A lysine at the tip of a hairpin loop, the residue that carries the lipoyl cofactor in this protein family, marks one edge of a site on the glycine cleavage system H protein from Galdieria. The binder facing that site is a helical minibinder of 66 residues.

Target sequence: MLRYTLCSKGWSLRHPSRILQTYRNFSSGNRKYATTHEWIKVEDNVGTVGISKHAAEELGEVVYVDLPEKGLDLEAKSTFGAVESVKAASDVYSPVSGQVLDINSKLQEDPSLINKDSLGEGWLIKLKIQNPKELDQLMDEVAYLETTQEKSSH

Starting binder: EIDIIIEIVEEIIKSAPASERYEIFVIIMYIILKYLPKQGKGKRSRRRIREVISRLRKIYERYISQ

Here is the predicted structure of the unmutated complex.
């Protein structure tokens, strides 16, 4: 199995976990993005919402996050909170309609998680999705990245 | 009192070398926000915190973002 690898330097590919790990990171492309730079990742009718890496970089050092209370009903494209950095404040908008199930309480103690891991630990809220069709109006990751960068050489 | 603290921050930033102001200001902001008094009422506390941030950001705008 693993010893049949095409490595010409003997059996240097005795790290099968590297191949499996790459394959297991498949789902990083499952996020959908709003034009206002929020992402949503859906698992079992629950959407986790955060801001893109691009948005976090544009904001700079995040010092405070204003988040809603659990149980609030949100409409698609309505503001649910704000991210405050040293240089700017930015409202954050819900990508879809839903009810707030959870907020990332770690952001109260360490708002810089948004800078460190905007796509993971820096998530903002979790929603119970009310209308899954609204997801079809969002961009996939490739389309989003094209809106934030030049398509050709930089 | 927060007014006095903000005045002190302004003087610290003004007296710091221009190349160090941003880094010093970031540290000061994190310290101030960590130790702001909590009031127990979330909406009022959040509004107060954001007001303090807004006042501190004016120091950034005046002495750092130029």
């Amino acid at each position: 199995m693993l010893r049949y690898t095409l490595c010409s330097k003997g059996w240097s590919l005795r790290h099968p976990s590297r191949i499996l790990q790459t394959y297991r990171n498949f789902s990083s492309g499952n996020r959908k993005y709003a034009t206002t730079h929020e992402w949503i990742k859906v698992e079992d009718n629950v959407g986790t919402v955060g801001i893109s890496k691009h948005a976090a970089e544009e904001l700079g050092e995040v010092v405070y996050v204003d988040l809603p209370e659990k149980g609030l009903d949100l409409e698609a494209k309505s503001t649910f909170g704000a991210v405050e950095s040293v240089k700017a404040a930015s409202d954050v908008y819900s990508p879809v309609s839903g009810q707030v199930l959870d907020i990332n309480s770690k952001l109260q103690e360490d708002p810089s998680l948004i800078n460190k891991d905007s796509l993971g630990e820096g998530w903002l809220i979790k929603l119970k999705i009310q209308n899954p069709k609204e997801l079809d109006q969002l961009m996939d990751e490739v389309a989003y990245l094209e809106t934030t960068q030049e398509k050709s050489s930089h | 009192e927060i007014d006095i603290i903000i005045e002190i921050v302004e003087e610290i930033i003004k007296s710091a070398p221009a190349s160090e102001r941003y880094e010093i200001f970031v540290i000061i902001m994190y310290i101030i926000l960590k130790y702001l008094p909590k009031q127990g009422k979330g909406k009022r506390s959040r509004r107060r915190i954001r007001e303090v941030i807004s006042r501190l950001r004016k120091i950034y705008e005046r002495y750092i973002s130029q």

All structures and changes in binding described here are a computer model's predictions, not measurements.

The binder's second helix lies against target E61, V63 and V86, while its third runs from target D66 past Y64 and E84 to the lysine, K87. Each round makes substitutions in the working design, the best binder so far, and is compared with it.

## Round 1: V26N, R46A, I53H

Binder V26 rests on target E61 and V86, R46 forms a salt bridge with target D66, and I53 lies against target Y64 and E84. With all three replaced, the design ranks far lower. No reliable binding arrangement emerges. Losing nonpolar contact and a charge pair together is a plausible cause.

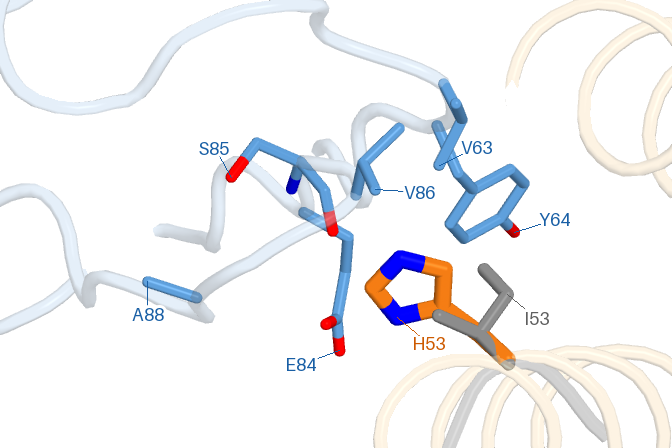
I53H overlaid on the earlier pose near target Y64 and E84, with the old side chain gray, the new one orange and target residues blue. These views use one predicted model apiece and draw its polar contacts as dashes; the discussion ignores those that don't recur across predictions.

## Round 2: R46K, R50A, R57V

These third-helix arginines all pair with target acids: R46 with D66, R50 with D66 and E84, and R57 with E84. R57 also hydrogen-bonds to the target backbone at S85, V86 and A88. The modelled interaction gets much weaker. The binder cannot be placed with confidence, probably because alanine and valine offer neither charge nor side-chain hydrogen bonds.

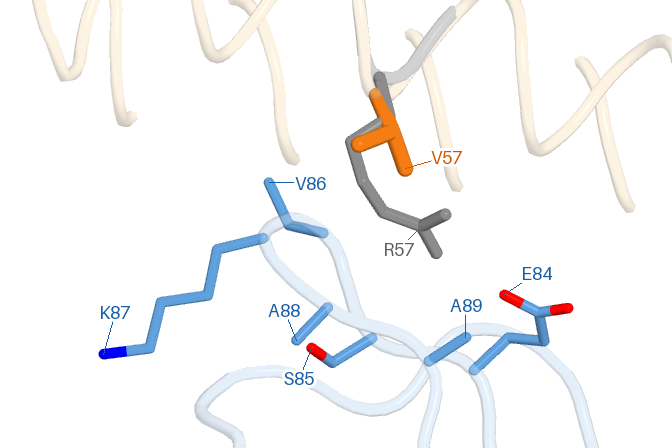
R57V overlaid on the earlier pose, beside target E84 through A89.

## Round 3: K34R

Binder K34, on the second helix, makes no lasting contact with the target. The ranking holds about level. Arginine finds no partner either and keeps the same charge, so little seems to change.

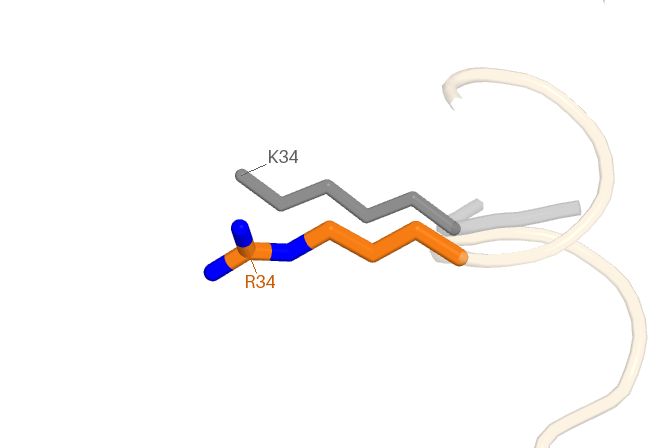
K34R, with no target residue near enough to draw.

## Round 4: F25G, R57L

Binder F25 leans on target V86, and R57 bonds to target E84 and the hairpin backbone. This pair of substitutions is expected to reduce affinity sharply. The pose becomes uncertain. Leucine cannot reproduce arginine's polar bonds, while glycine removes a side chain and tends to loosen helices, so either may be responsible.

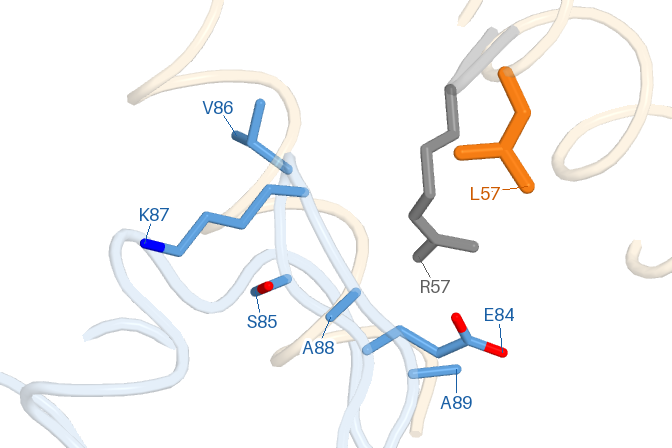
R57L overlaid on the earlier pose, beside target E84 through A89.

## Round 5: Y30R, R57I, R62K

Binder Y30 touches target V63 and hydrogen-bonds to the backbone of target V62. R57 holds the hairpin, and binder R62 is clear of the target. The variant ranks far lower.

R30 preserves the tyrosine's contacts and adds target S112, and K62 stays unengaged. I57, however, only rests on target V86, and binder V26 and M29 lose that residue. The missing R57 bonds are the likeliest explanation, though the round does not isolate them.

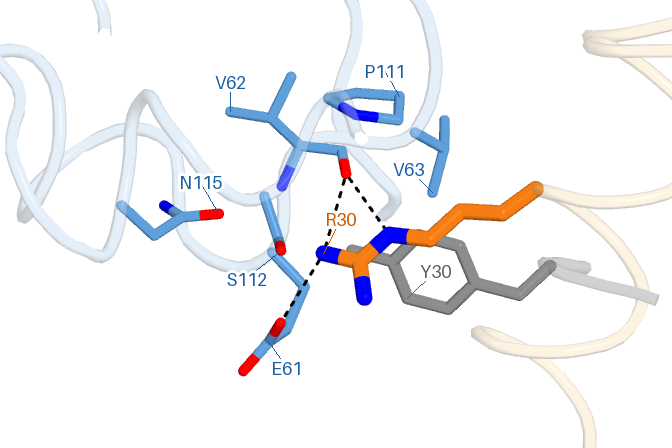
Y30R among target E61, V62, V63 and S112.

## Round 6: Y22Q, M29V, Y60Q

All three original residues touch target V86, with Y22 also meeting target E61, M29 meeting V63 and Y60 meeting K87. Predicted binding weakens greatly. No dependable pose is found. Smaller or more polar side chains may leave the target's valines poorly covered.

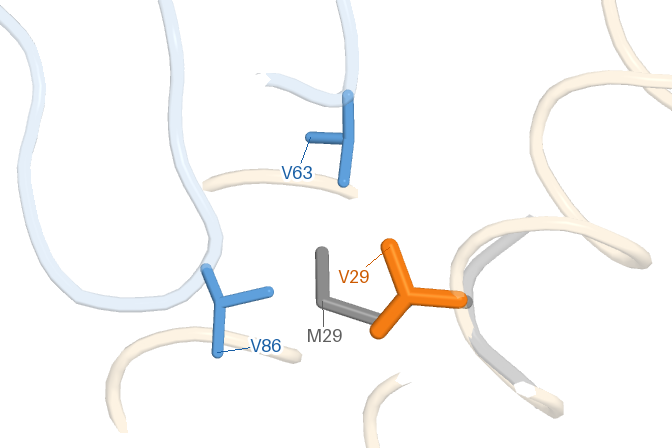
M29V overlaid on the earlier pose, near target V63 and V86.

## Round 7: Y30R, L33A

Binder Y30 and L33, a helical turn apart, both touch target V63, and Y30 bonds to the target V62 backbone. The design ranks higher, and both substitutions enter the working design.

R30 keeps the backbone bond and V63 contact, reaches target S112 and forms a salt bridge with target E61. A33 sits against target Y64. Elsewhere, binder K34 pairs with target E109, R50 pairs with target D91, and R46 bonds to the target L67 backbone. Added charge and reduced bulk may let the helices settle better, but their shares cannot be separated.

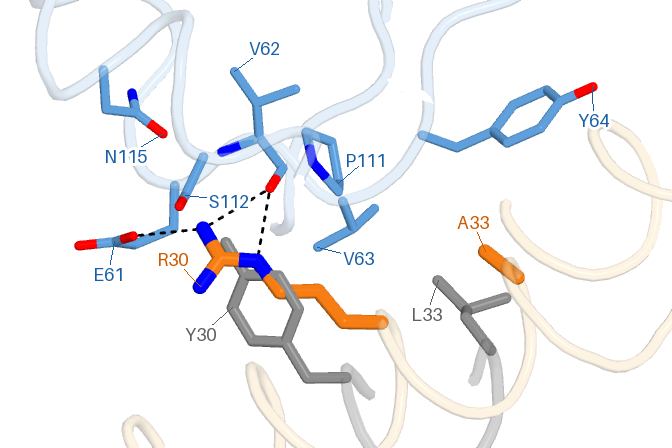
Y30R and L33A beside target E61, V62, V63 and Y64.

## Round 8: Y22F, F25M, K38R

On the second helix, Y22 touches target E61 and V86, F25 touches V86, and K38 has no regular partner. Together the substitutions are expected to enhance affinity, and all are carried forward. F22 keeps the tyrosine's contacts, M25 only grazes target V86, and R38 shows no lasting contact. These contacts do not explain the gain.

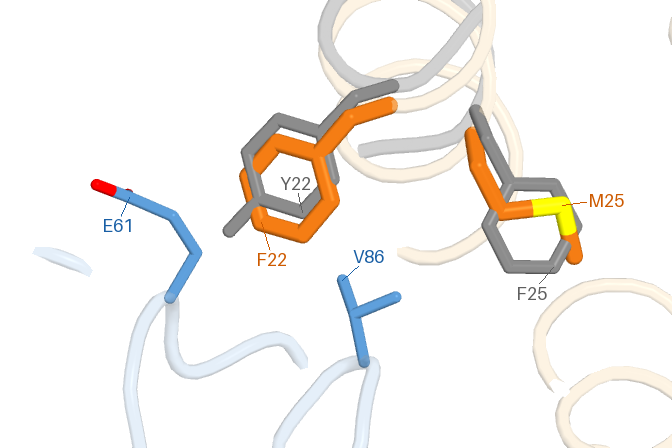
Y22F and F25M near target E61 and V86.

## Round 9: R30I, R46I

Binder R30 pairs with target E61 and bonds to the V62 backbone, while R46 does likewise with target D66 and the L67 backbone. The modelled interaction becomes far weaker. The isoleucines still touch target V63 and D66 respectively, but their predecessors' polar bonds are gone. Nonpolar contact alone appears to be a poor substitute beside these acids.

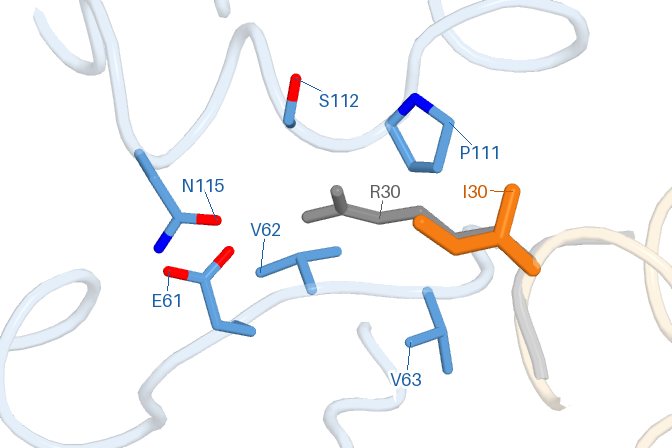
R30I beside target E61, V62 and V63.

## Round 10: K43E

Binder K43, early in the third helix, has no consistent target contact. Reversing its charge leaves predicted affinity essentially unchanged, and the lysine stays. E43 merely brushes target E69, suggesting the position is too peripheral for charge to matter much.

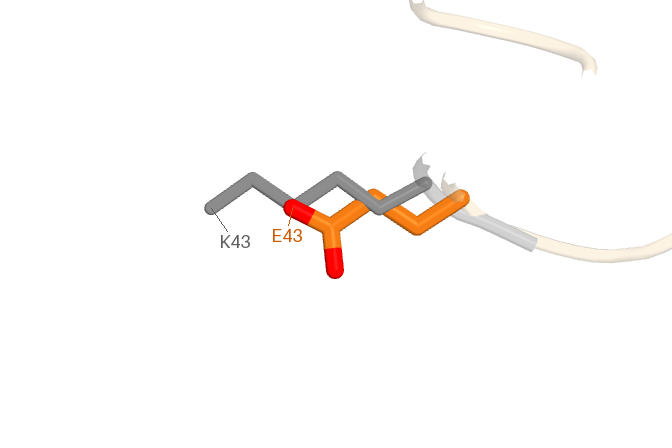
K43E, with no target residue within drawing range.

## Round 11: F22Q

Binder F22 covers target E61 and V86. The variant ranks about the same and is not adopted. Q22 leaves the interface and R57 loses its bond to the target V86 backbone, but M25 now rests on V86, perhaps compensating. The ring at position 22 looks dispensable in this design.

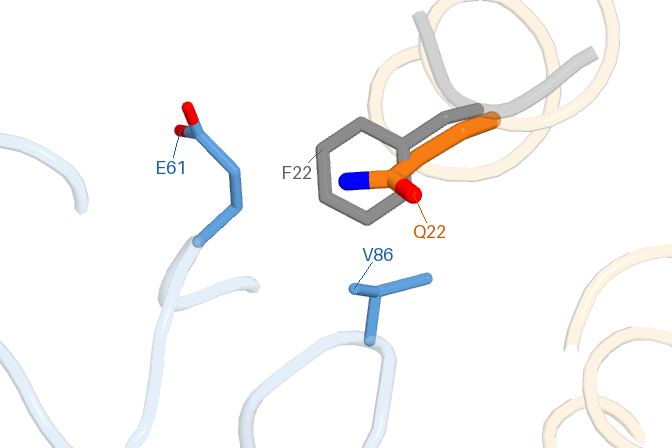
F22Q near target E61 and V86.

## Round 12: R46Y

Binder R46 forms a salt bridge with target D66 and a hydrogen bond to the target L67 backbone. With tyrosine there, the design ranks lower. Y46 makes only glancing contact with target Y64 and D66. This single substitution suggests that the acidic patch favors a long, positively charged side chain.

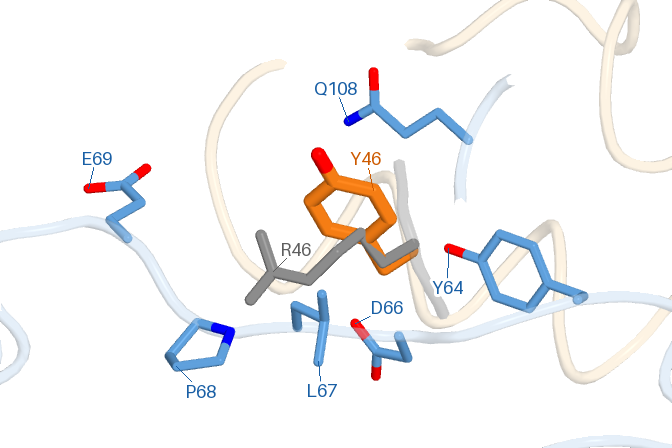
R46Y near target Y64, D66, L67 and E69.

## Round 13: P37A

Binder P37, late in the second helix, does not regularly touch the target. The modelled interaction gets stronger, and alanine joins the working design. A37 rests against target Q108, and R46 gains contact with target L67. Proline lacks the backbone NH that helices use for hydrogen bonding, so alanine may also make this stretch more regular.

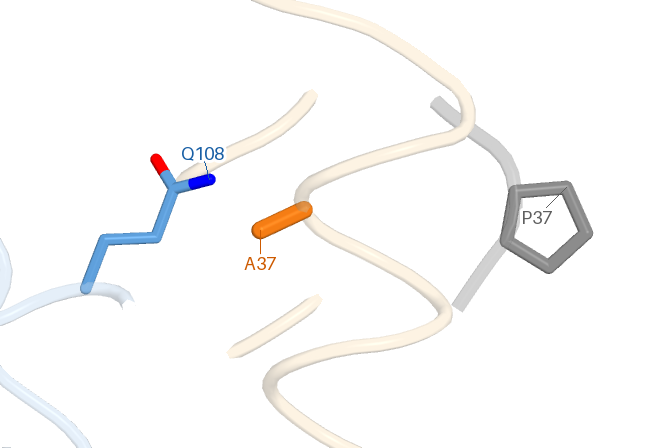
P37A near target Q108, with the old binder overlaid on the new pose.

## Round 14: K41E, I49V

Binder K41, in the loop between the second and third helices, skims target Q108, and I49 lies on target Y64. The ranking scarcely moves, so neither substitution is kept. E41 makes no lasting contact, while V49 still meets Y64. The shorter branched side chain seems sufficient for that ring.

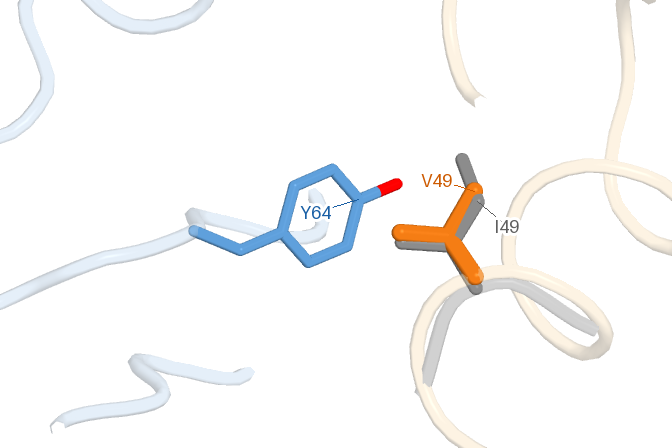
I49V beside target Y64.

## Round 15: R50Y

Binder R50 lies across target Y64, D66 and A82 and forms salt bridges with target E84 and D91. This substitution is expected to reduce affinity. Y50 touches only E84, and neighboring binder R46 loses its hold on target L67 and E69. A neutral ring apparently cannot replace a positive charge among these acids.

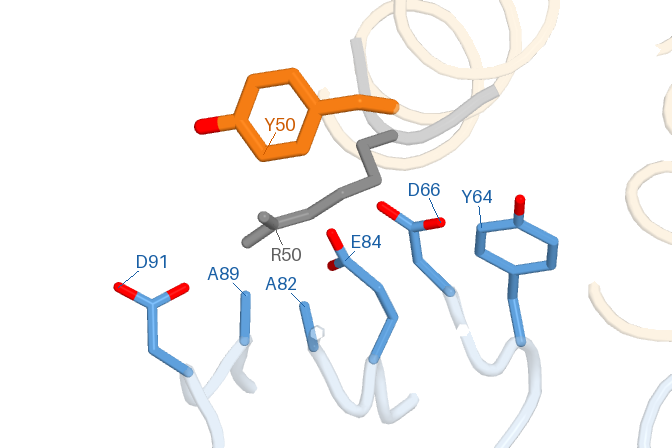
R50Y among target Y64, D66, A82, E84 and D91.

## Round 16: V26I

Binder V26 sits against target E61 and V86. Isoleucine makes no appreciable difference to the ranking, and valine remains. I26 meets the same residues, so its extra carbon seems to be tolerated without adding anything useful.

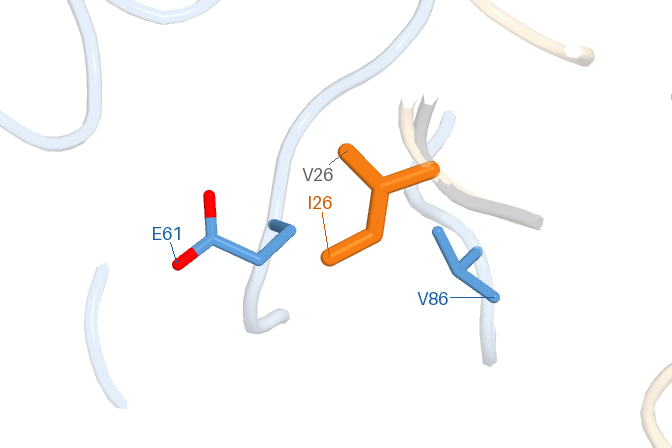
V26I beside target E61 and V86.

## Round 17: A37H, G42H, R50Y

Binder A37 touches target Q108, loop residue G42 grazes target E69, and R50 bridges target E84 and D91. The modelled interaction gets weaker.

H37 hydrogen-bonds to target Y64 and Q108, H42 has no stable partner, and Y50 hydrogen-bonds to target D66. Yet the R50 salt bridges are lost, as is the one between binder R46 and target E69. Since R50Y also ranks lower alone, the new hydrogen bonds probably fail to make up for the lost charge pairs.

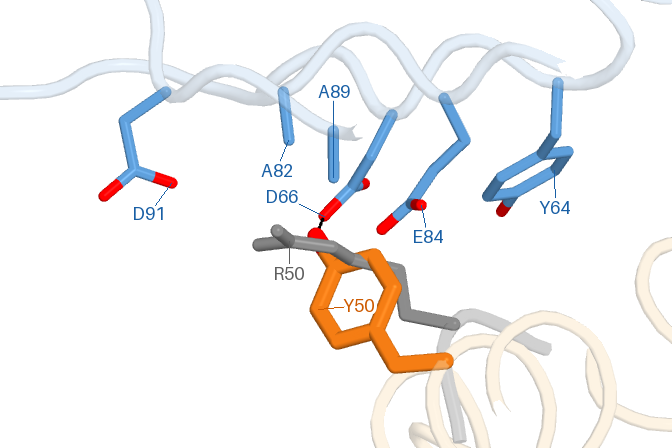
R50Y with target D66, A82, E84 and D91.

## Round 18: F22R, K34Q

Binder F22 contacts target E61 and V86, and K34 rests on target E109. Predicted affinity stays about level, and the working design is unchanged. R22 pairs with target E61, but binder R30 gives up that same salt bridge. Q34 bonds to the target E109 backbone, while R57 loses its bond to target V86. The gains and losses appear to cancel.

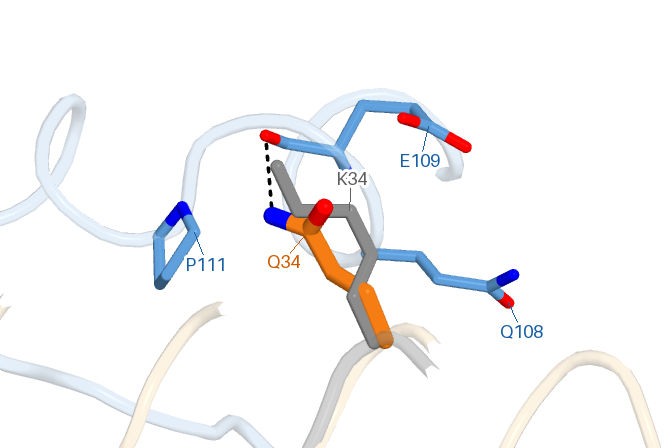
K34Q near target Q108, E109 and P111.

## Round 19: R30K, R50I, I53F

Binder R30 engages target E61 and the V62 backbone, R50 bridges target E84 and D91, and I53 rests on target V63, Y64 and E84. The design ranks far lower.

K30 keeps the E61 salt bridge but trades the backbone bond for one to target S112, and F53 retains the isoleucine's contacts. I50 hardly reaches target E84. Losing the charge at position 50 is again the leading suspect, although the other substitutions may contribute.

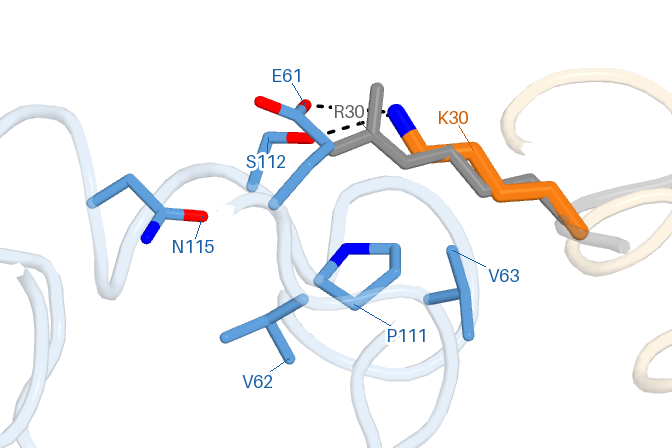
R30K among target E61, V62, V63 and S112.

## The resulting design

The best binder overall is the working design from round 13, carrying Y22F, F25M, Y30R, L33A, P37A and K38R. It ranks far higher than the start, and its interface is predicted with confidence. In this model R38 pairs with target E109, a contact not seen in round 8.

Final binder: EIDIIIEIVEEIIKSAPASERFEIMVIIMRIIAKYLARQGKGKRSRRRIREVISRLRKIYERYISQ

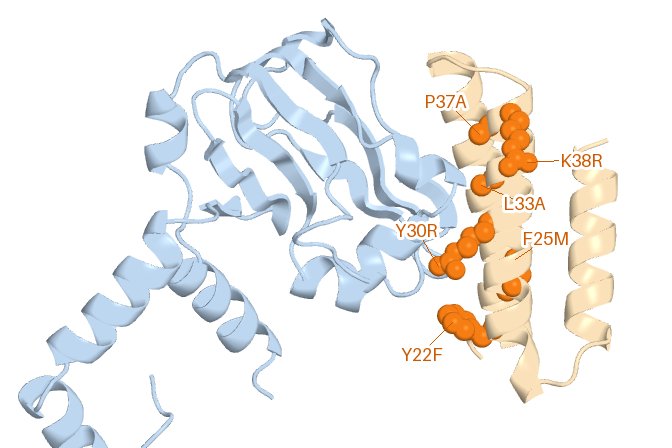
The whole final complex, with the target pale blue, the binder pale orange and side chains that differ from the start as orange spheres.

The predictions favor arginines that meet the target's acids and exposed backbone. Binder R46 serves target D66, E69 and L67, and R50 serves E84 and D91, with both supported by single substitutions. Binder R57 engages target E84 and the hairpin, and R30 engages E61 and V62, though the evidence for these comes only from combined changes.

Around those arginines, the favored design covers target V63, Y64 and V86 with nonpolar or aromatic side chains at binder positions 26, 29, 49, 53 and 60. Alanine suits position 37 beside target Q108 and fits at 33 beside target Y64. Positions 22, 34 and 43 appear tolerant, as do 26 and 49 for swaps between valine and isoleucine. The models argue against proline at 37, against stripping several nonpolar contacts at once, and above all against replacing the interface arginines with uncharged residues.